# Reading a minibinder interface on a DUF5643 protein

The surface covered here is a patch of strands and loops, mixing hydrophobic and polar side chains, on a DUF5643 domain-containing protein from an unclassified Paraclostridium. All structures and binding outcomes are predictions, untested by experiment.

Target sequence: MNGEWVFEFKTDRKDLELDTKSLKLNQSFELGKDETITLKEYRTNALGPNIIYDRNIHNKDLVSYDIKLLGKDNLGNDVEFYLINANENKGKLTLSNLEENLDKNATELKLVPYAAKQPNTSGKMSDDFKKIGDAFTINLNELK

Starting binder, 64 residues: SNFYFYVDLKERRVFFKDKNGNIKASKLSDELVDALKKADEAGQKALLEELAEKIEGYIRRFLQ

The predicted pose of the binder on its target:
């Protein structure tokens, strides 16, 4: 017996316009000696932005890192991206604020990257985030 | 992944259960509501699948 909720949609559908805008990224960060990550793409749609990164794993002990990007837009609003999922090749970051997208008037994000080793199964949570790089800027005017 | 939630487009809210079974509600952005109203079935499914991914990740990360 499933205790999960069912997808439901309560209004009629009309002809769609589903836009995805993107821009390329090329910032790389070292996770100790274990892994290099390279931000490759900022993509946004009606659900808000995602940042896709590539993984280059040097340490085959399969150590996983939690990633977040913390900063502000050019209007002074706080912005946080967190790791929503990853596989052996790629990771995906999204906004931590489930209710609010970026300010529609924002033109620039200034973000600082952080990482923490993910805990195993012993109940210790990954709260040891360390700065892994300098602040960098995403120019939202480059979307498309 | 099997994840269930309820979207109310009139109230602009999504309802879901956290890991303890408590009902949580979150606001939907106007952009998302507009996109869901305009999309055909395939587009609506794609948006709802991505929304499910975001909510599931949020629960896992922040609501434990």
């Amino acid at each position: 017996m499933n205790g999960e909720w069912v997808f439901e949609f309560k209004t009629d559908r009309k002809d769609l316009e589903l836009d995805t805008k993107s821009l390329k990224l090329n910032q790389s960060f070292e996770l100790g000696k274990d892994e290099t990550i390279t931000l490759k793409e900022y993509r946004t749609n009606a659900l808000g932005p995602n940042i896709i990164y590539d993984r280059n794993i040097h340490n085959k002990d399969l150590v996983s890192y939690d990633i977040k990007l913390l900063g502000k837009d050019n209007l002074g609003n706080d912005v946080e991206f967190y790791l929503i999922n990853a596989n052996e090749n790629k990771g995906k970051l999204t906004l931590s604020n489930l209710e609010e997208n970026l300010d529609k008037n924002a033109t620039e994000l200034k973000l600082v990257p952080y990482a923490a080793k993910q805990p195993n199964t012993s109940g210790k949570m990954s709260d040891d985030f360390k700065k892994i790089g300098d602040a960098f800027t995403i120019n939202l005017n480059e979307l498309k | 992944s099997n994840f269930y939630f309820y979207v109310d487009l009139k109230e602009r809210r999504v309802f879901f259960k956290d890991k303890n079974g408590n009902i949580k509600a979150s606001k939907l952005s106007d952009e998302l509501v507009d996109a869901l109203k305009k999309a055909d079935e395939a587009g609506q499914k794609a948006l709802l699948e991505e929304l499910a991914e975001k909510i599931e990740g949020y629960i896992r990360r922040f609501l434990q």

Every edit is in the binder, and each candidate is compared with the parent, the best design so far.

## The strands and helices

Q: Candidate 1 changes K to V at position 38, A to D at 39, G to Y at 57 and F to E at 62. What happens?

A: The predicted effect is strongly negative, and no reliable pose emerges. In the parent's second helix, G57 grazes target Y82 and I84, while F62 rests on target Y82 and S96. A bulky ring or a new charge may fit poorly there, but neither is tested alone.

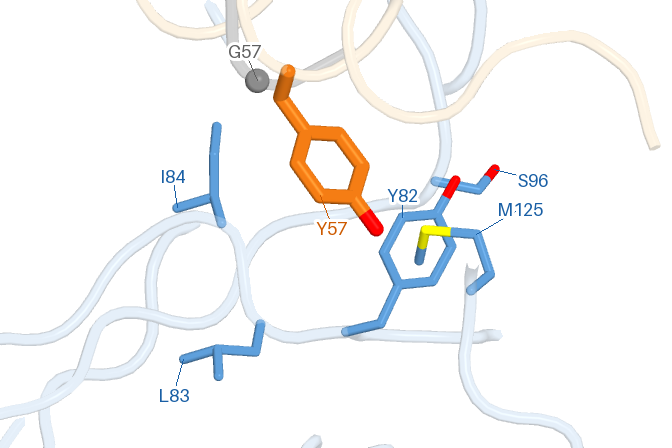
G to Y at position 57 near target Y82 and I84, with the old side chain gray, the new one orange and target residues blue. Only one of the repeated predictions is pictured each time, with dashes for its possible hydrogen bonds; the description keeps to bonds found in a majority of the models.

Q: What about Y to P at position 4, K to P at 17, K to R at 37 and D to S at 40?

A: The modelled interaction gets much weaker. Only Y4 touches the target beforehand, lightly, at V6 and F7, and P4 does not. The binder shifts, and its F16 and S26 leave target L98. Proline restricts the backbone, but the responsible edit is unclear.

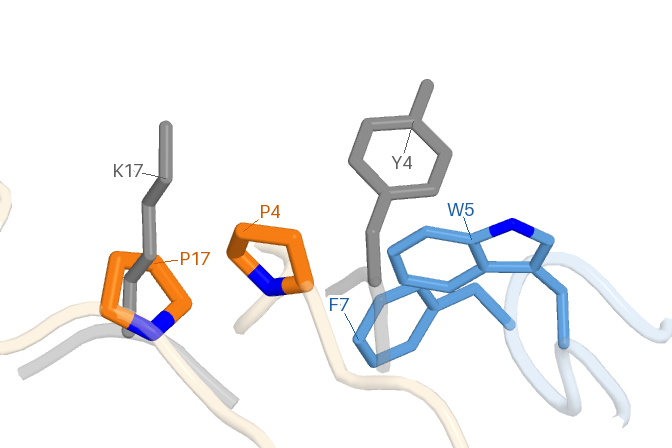
Y to P at position 4 and K to P at 17, with target W5 and F7 and the old binder overlaid on the new pose.

Q: How does K to P at position 17 fare with S to R at 26, D to S at 40 and E to D at 49?

A: This candidate is expected to be a far weaker binder, with no dependable placement. Of these positions, only S26 in the third strand holds a contact in the parent, with target L98. The contacts leave the drop unexplained.

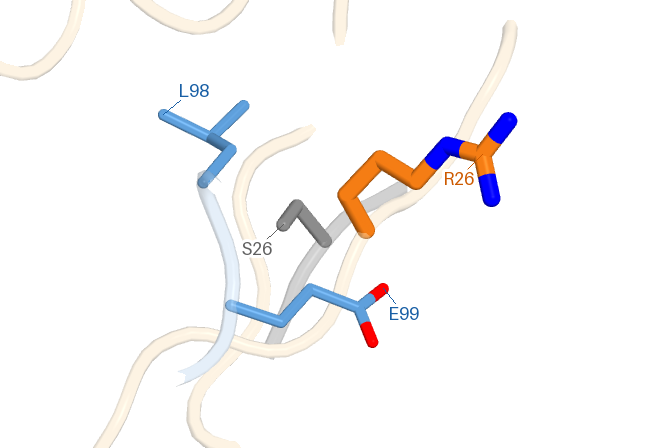
S to R at position 26 near target L98 and E99, overlaid on the parent's pose.

Q: What follows from I to W at position 23, L to Q at 36 and A to D at 39?

A: It is predicted to bind much more weakly and finds no convincing pose. None of the original residues steadily touches the target. Making the first helix's L36 and the loop's A39 polar might disturb the binder's own packing.

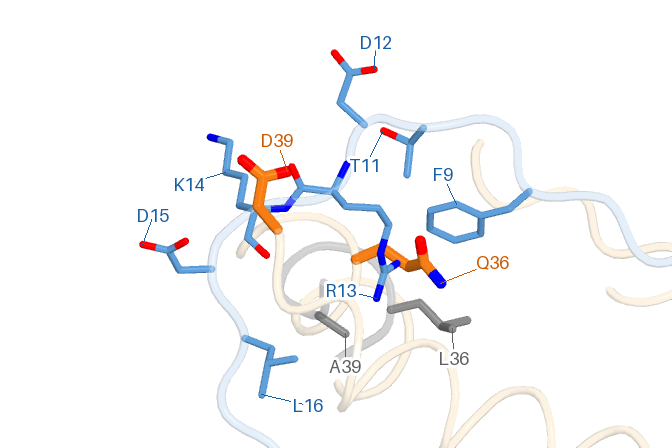
A to D at position 39 and L to Q at 36 near target F9 and T11 through L16, overlaid on the parent's pose.

Q: How do D to S at position 40 and G to A at 57 compare with the parent?

A: The predicted effect is sharply negative. S40 brushes target K10, and A57 packs against target I84, which glycine only grazes. Yet the binder moves, losing contacts with target L98 from F16 and S26, and with target L47 from L32. The local gains do not explain that move.

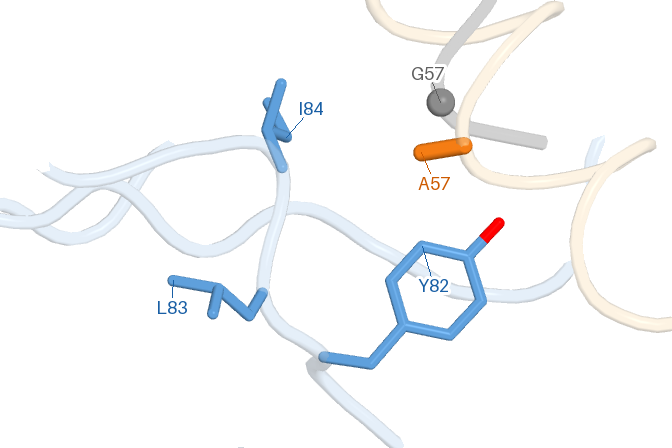
G to A at position 57 beside target Y82, L83 and I84.

## The third strand and its surroundings

Q: What results from S to R at position 26, D to S at 40 and E to P at 41?

A: The modelled interaction gets stronger, and this becomes the parent. R26 reaches target E99 as well as L98, where serine meets only L98. A long, positive side chain plausibly suits this acidic loop, though it does not rescue candidate 3. Positions 40 and 41 stay off the target, but P41 might steady the start of the second helix, so credit is uncertain.

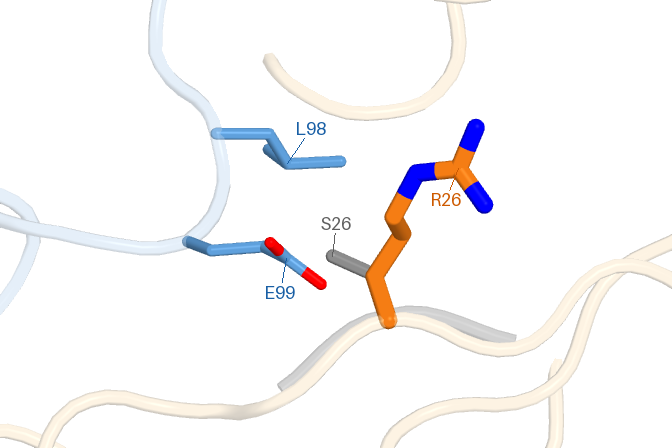
S to R at position 26 beside target L98 and E99.

Q: How does a candidate with K to Y at position 27, A to D at 46 and L to Q at 47 fare?

A: It is predicted to bind far more weakly, without a reliable pose. The parent's K27 forms a salt bridge with target E100, which tyrosine cannot. Binder A46 and L47 lie against target leucines (L16 and L18, and L18 and L47, respectively), probably poor neighbours for polar replacements.

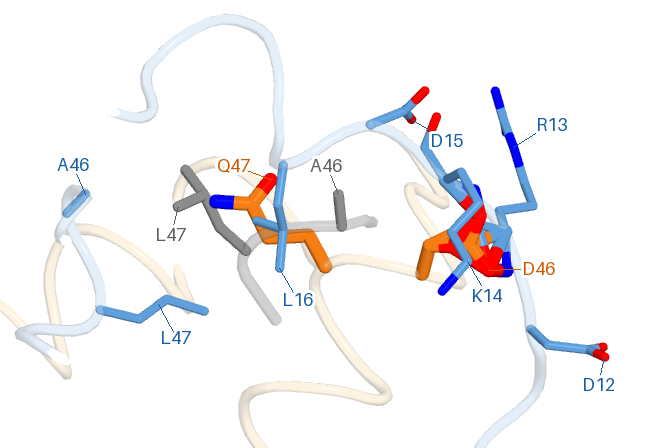
A to D at position 46 and L to Q at 47 near target L16, A46 and L47.

Q: What about E to A at position 11, L to K at 28 and I to F at 55?

A: The predicted effect is heavily negative, and the placement becomes uncertain. In the parent, E11 is off the interface, L28 skims target E99, and I55 sits against target L98. Phenylalanine may crowd that spot, or lysine may upset the binder's loop.

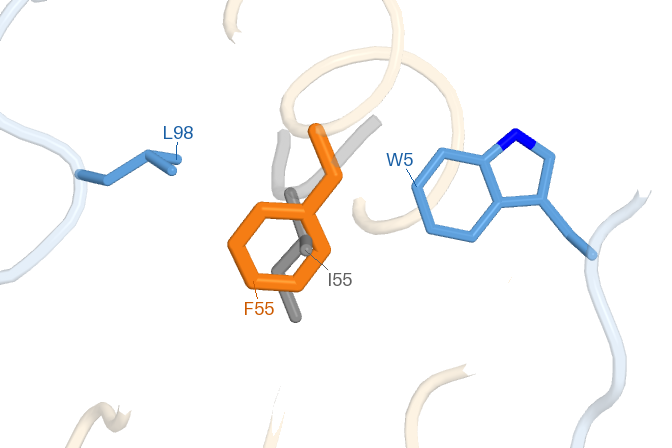
I to F at position 55 near target W5 and L98.

Q: What comes of V to Y at position 7, R to Y at 26 and K to H at 45?

A: A much weaker binder is expected, with no trustworthy pose. The parent's V7 and K45 lightly touch target W5 and F9, respectively, while R26 lies along target L98 and E99. Three new rings may be hard to accommodate, and position 26 loses its charge.

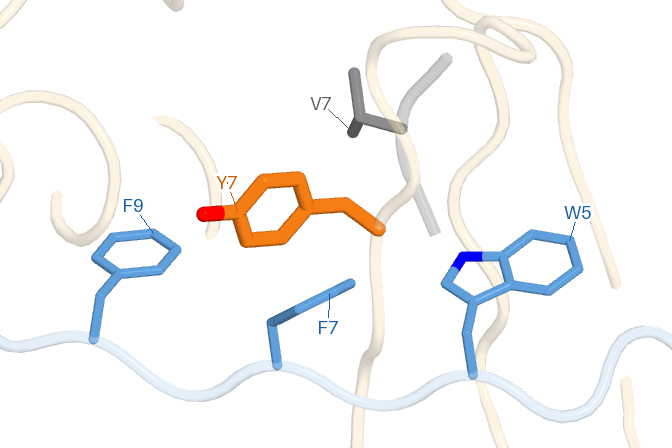
V to Y at position 7 near target W5, F7 and F9.

## The helices and adjoining loops

Q: What is the effect of I to L at position 23 with L to A at 32?

A: This candidate is predicted to bind more tightly and replaces the parent. Position 23 stays clear of the target. L32 in the first helix packs against target L47, whereas A32 only grazes target A46 and L47. Binder E53 also gains packing against target K92. The smaller residue may ease the fit, although it is not tested separately.

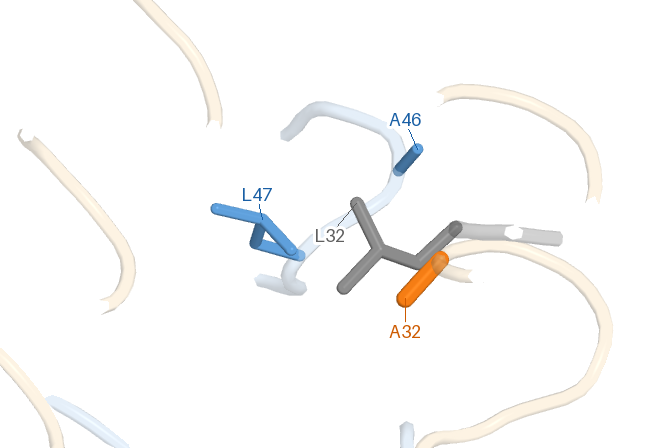
L to A at position 32 beside target A46 and L47.

Q: How do F to W at position 3, L to F at 28 and Y to L at 58 play out?

A: The modelled interaction gets far weaker. Y58 makes a backbone hydrogen bond with target Y82 and packs against target L98, but L58 merely brushes both. W3 and F28 make only glancing contacts, and a shift pulls R26 off target L98 and E99. Tyrosine's bulk may help seat the helix.

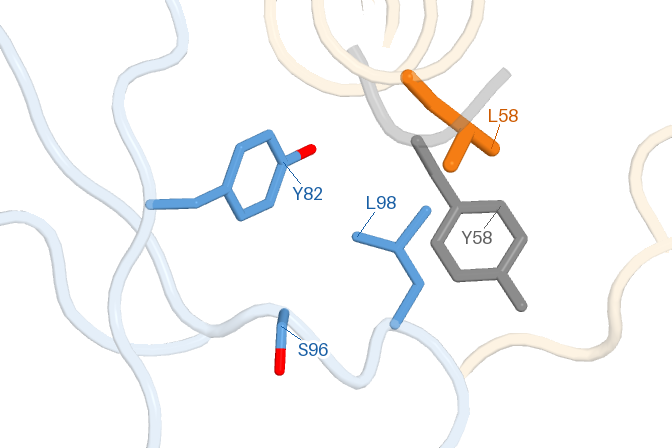
Y to L at position 58 near target Y82, S96 and L98.

Q: What happens with F to N at position 5, K to L at 17 and E to F at 53?

A: Predicted binding is about unchanged, so the parent stays. The pose shifts, N5 loses the packing of F5 against target F9, and L17 loses a salt bridge to target E4. F53 trades a hydrogen bond to target N85 and a salt bridge to K92 for packing against target I84 and N85, which may compensate.

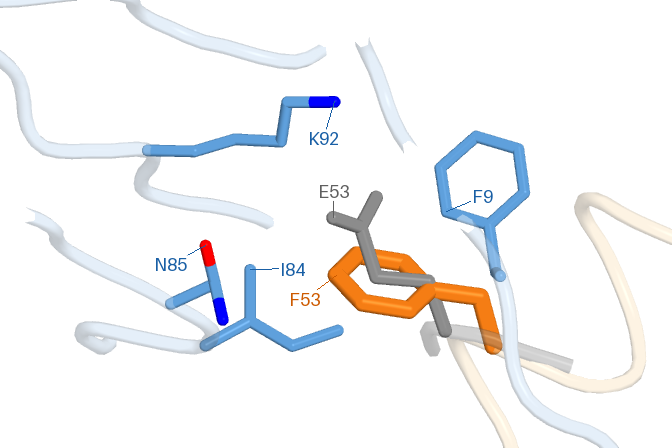
E to F at position 53 near target I84, N85 and K92.

Q: What about K to M at position 19, S to P at 29, E to D at 49 and G to A at 57?

A: The predicted effect is positive, and all four edits carry forward. P29 packs along target E99, E100 and N101, where serine makes only light contacts, perhaps also stiffening the binder's loop. A57 settles against target Y82 and I84, D49 keeps the contact with target T11, and M19 stays away. Since A57 also occurs in the much weaker candidate 5, its value may depend on context.

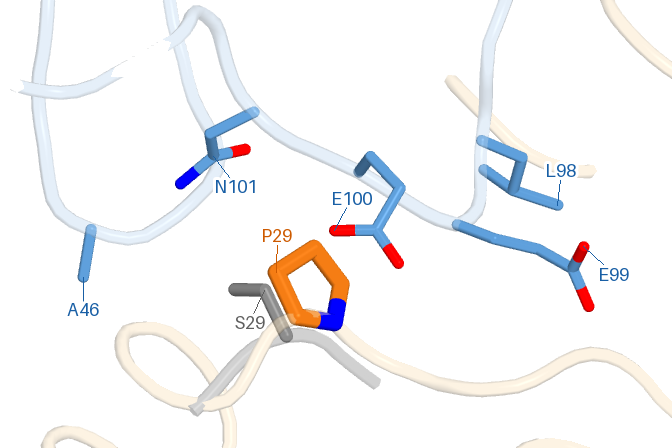
S to P at position 29 beside target E99, E100 and N101.

## The second helix and the target's loop at E99

Q: How does a candidate fare with F to N at position 3, F to M at 16, Q to I at 44 and K to E at 54?

A: It is expected to be a far weaker binder and lacks a credible pose. The parent's K54 lies across target L47 and hydrogen-bonds to target N50 and T94. Glutamate is shorter and cannot donate those bonds, making it a suspect. However, Q44 against target W5 and two lightly touching phenylalanines also change.

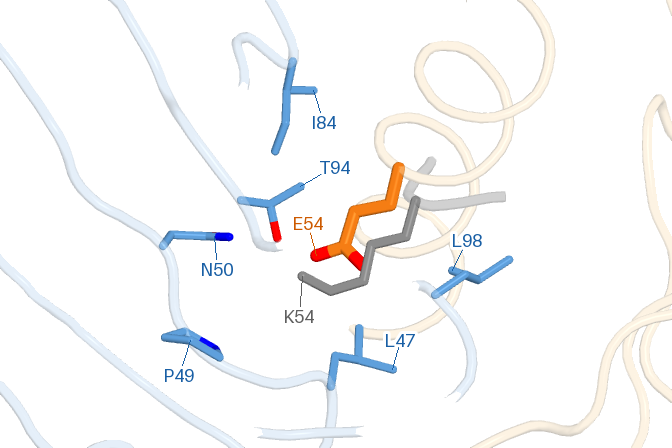
K to E at position 54 near target L47, N50 and T94.

Q: What follows from K to I at position 27, E to K at 50 and Y to V at 58?

A: The modelled interaction gets much weaker, and no pose is dependable. Any edit could matter: K27 pairs with target E100, E50 hydrogen-bonds to target N45 and N50, and Y58 spans target Y82 and L98. The replacements remove a charge, reverse another and shrink an aromatic residue.

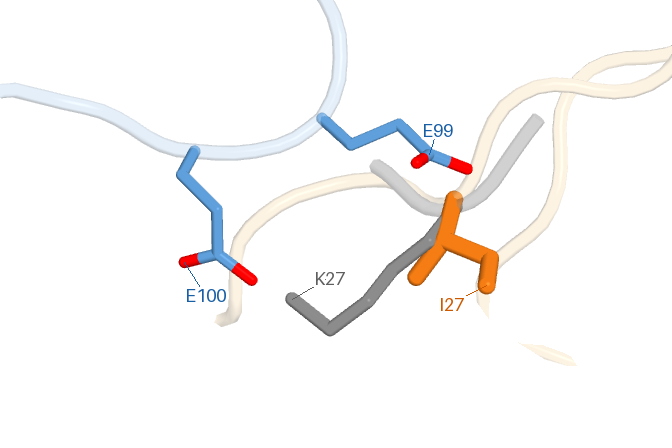
K to I at position 27 near target E99 and E100, overlaid on the parent's pose.

Q: What do K to P at position 17, N to K at 20 and F to N at 62 do?

A: The predicted effect is roughly neutral, and the parent remains. Positions 17 and 20 stay off the target. N62 only skims target Y82, where F62 packs against Y82 and S96. Gains elsewhere, including a hydrogen bond from binder E31 to target N101, may offset this.

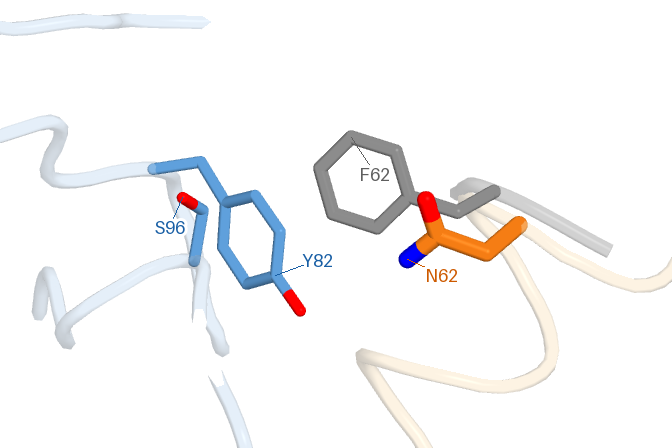
F to N at position 62 near target Y82 and S96.

Q: And A to S at position 25 with F to N at 62?

A: Modelled binding stays about level, so neither edit is kept. Position 25 makes no steady contact before or after. N62 again just grazes target Y82, while binder R61 gains a hydrogen bond to the backbone of target L83. The ring at 62 appears dispensable.

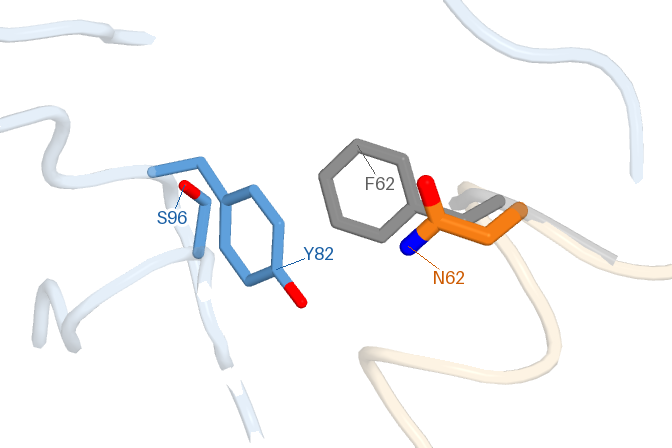
F to N at position 62 beside target Y82 and S96.

Q: What results from K to Q at position 27, L to K at 28, P to H at 29 and K to N at 45?

A: It is predicted to bind much more weakly. Q27 loses the salt bridge to target E100, K28 and H29 touch only lightly, and N45 gives up the packing of K45 against target F9. The binder shifts and R26 leaves target L98 and E99, suggesting that this stretch helps hold the pose.

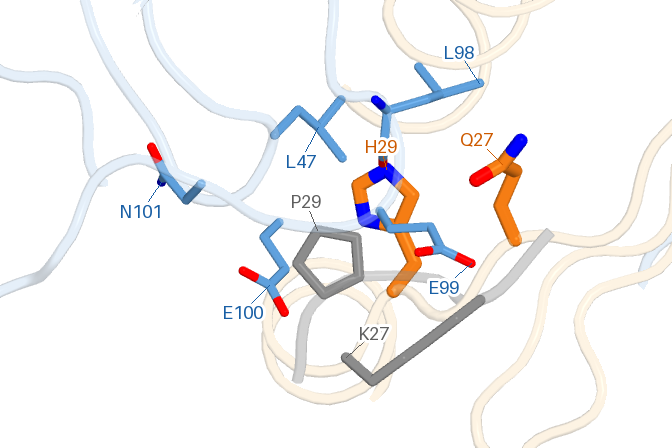
P to H at position 29 and K to Q at 27 near target L98 through N101.

## The whole interface

The best design is candidate 13, which also inherits the edits of candidates 6 and 10. It is predicted to bind far more tightly than the start, with a confidently modelled interface.

Its sequence: SNFYFYVDLKERRVFFKDMNGNLKARKLPDEAVDALKKASPAGQKALLDELAEKIEAYIRRFLQ

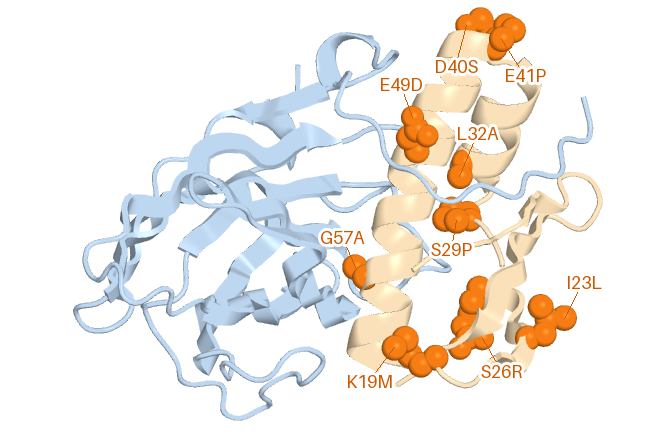
The final complex, with the target pale blue, the binder pale orange and side chains that differ from the start as orange spheres.

Because edits come in groups, single-position preferences are inferences. Against the target's L98 to N101 loop, the predictions favor positive side chains at binder positions 26 and 27, with proline at 29. Along the binder's second helix, they favor hydrophobic L47, L48 and I55, aromatic Y58, and the hydrogen-bonding pair E50 and K54 facing target N45, N50 and T94. Binder R61 keeps its salt bridge to target D66. Small residues suit binder positions 32 and 57 in the best design, while 53 and 62 appear more tolerant.

The predictions disfavor combinations that remove the charge at binder position 27, reverse it at 50 or 54, shrink Y58, put large rings at 55 or 57, or place polar side chains at 46 and 47 against the target's leucines.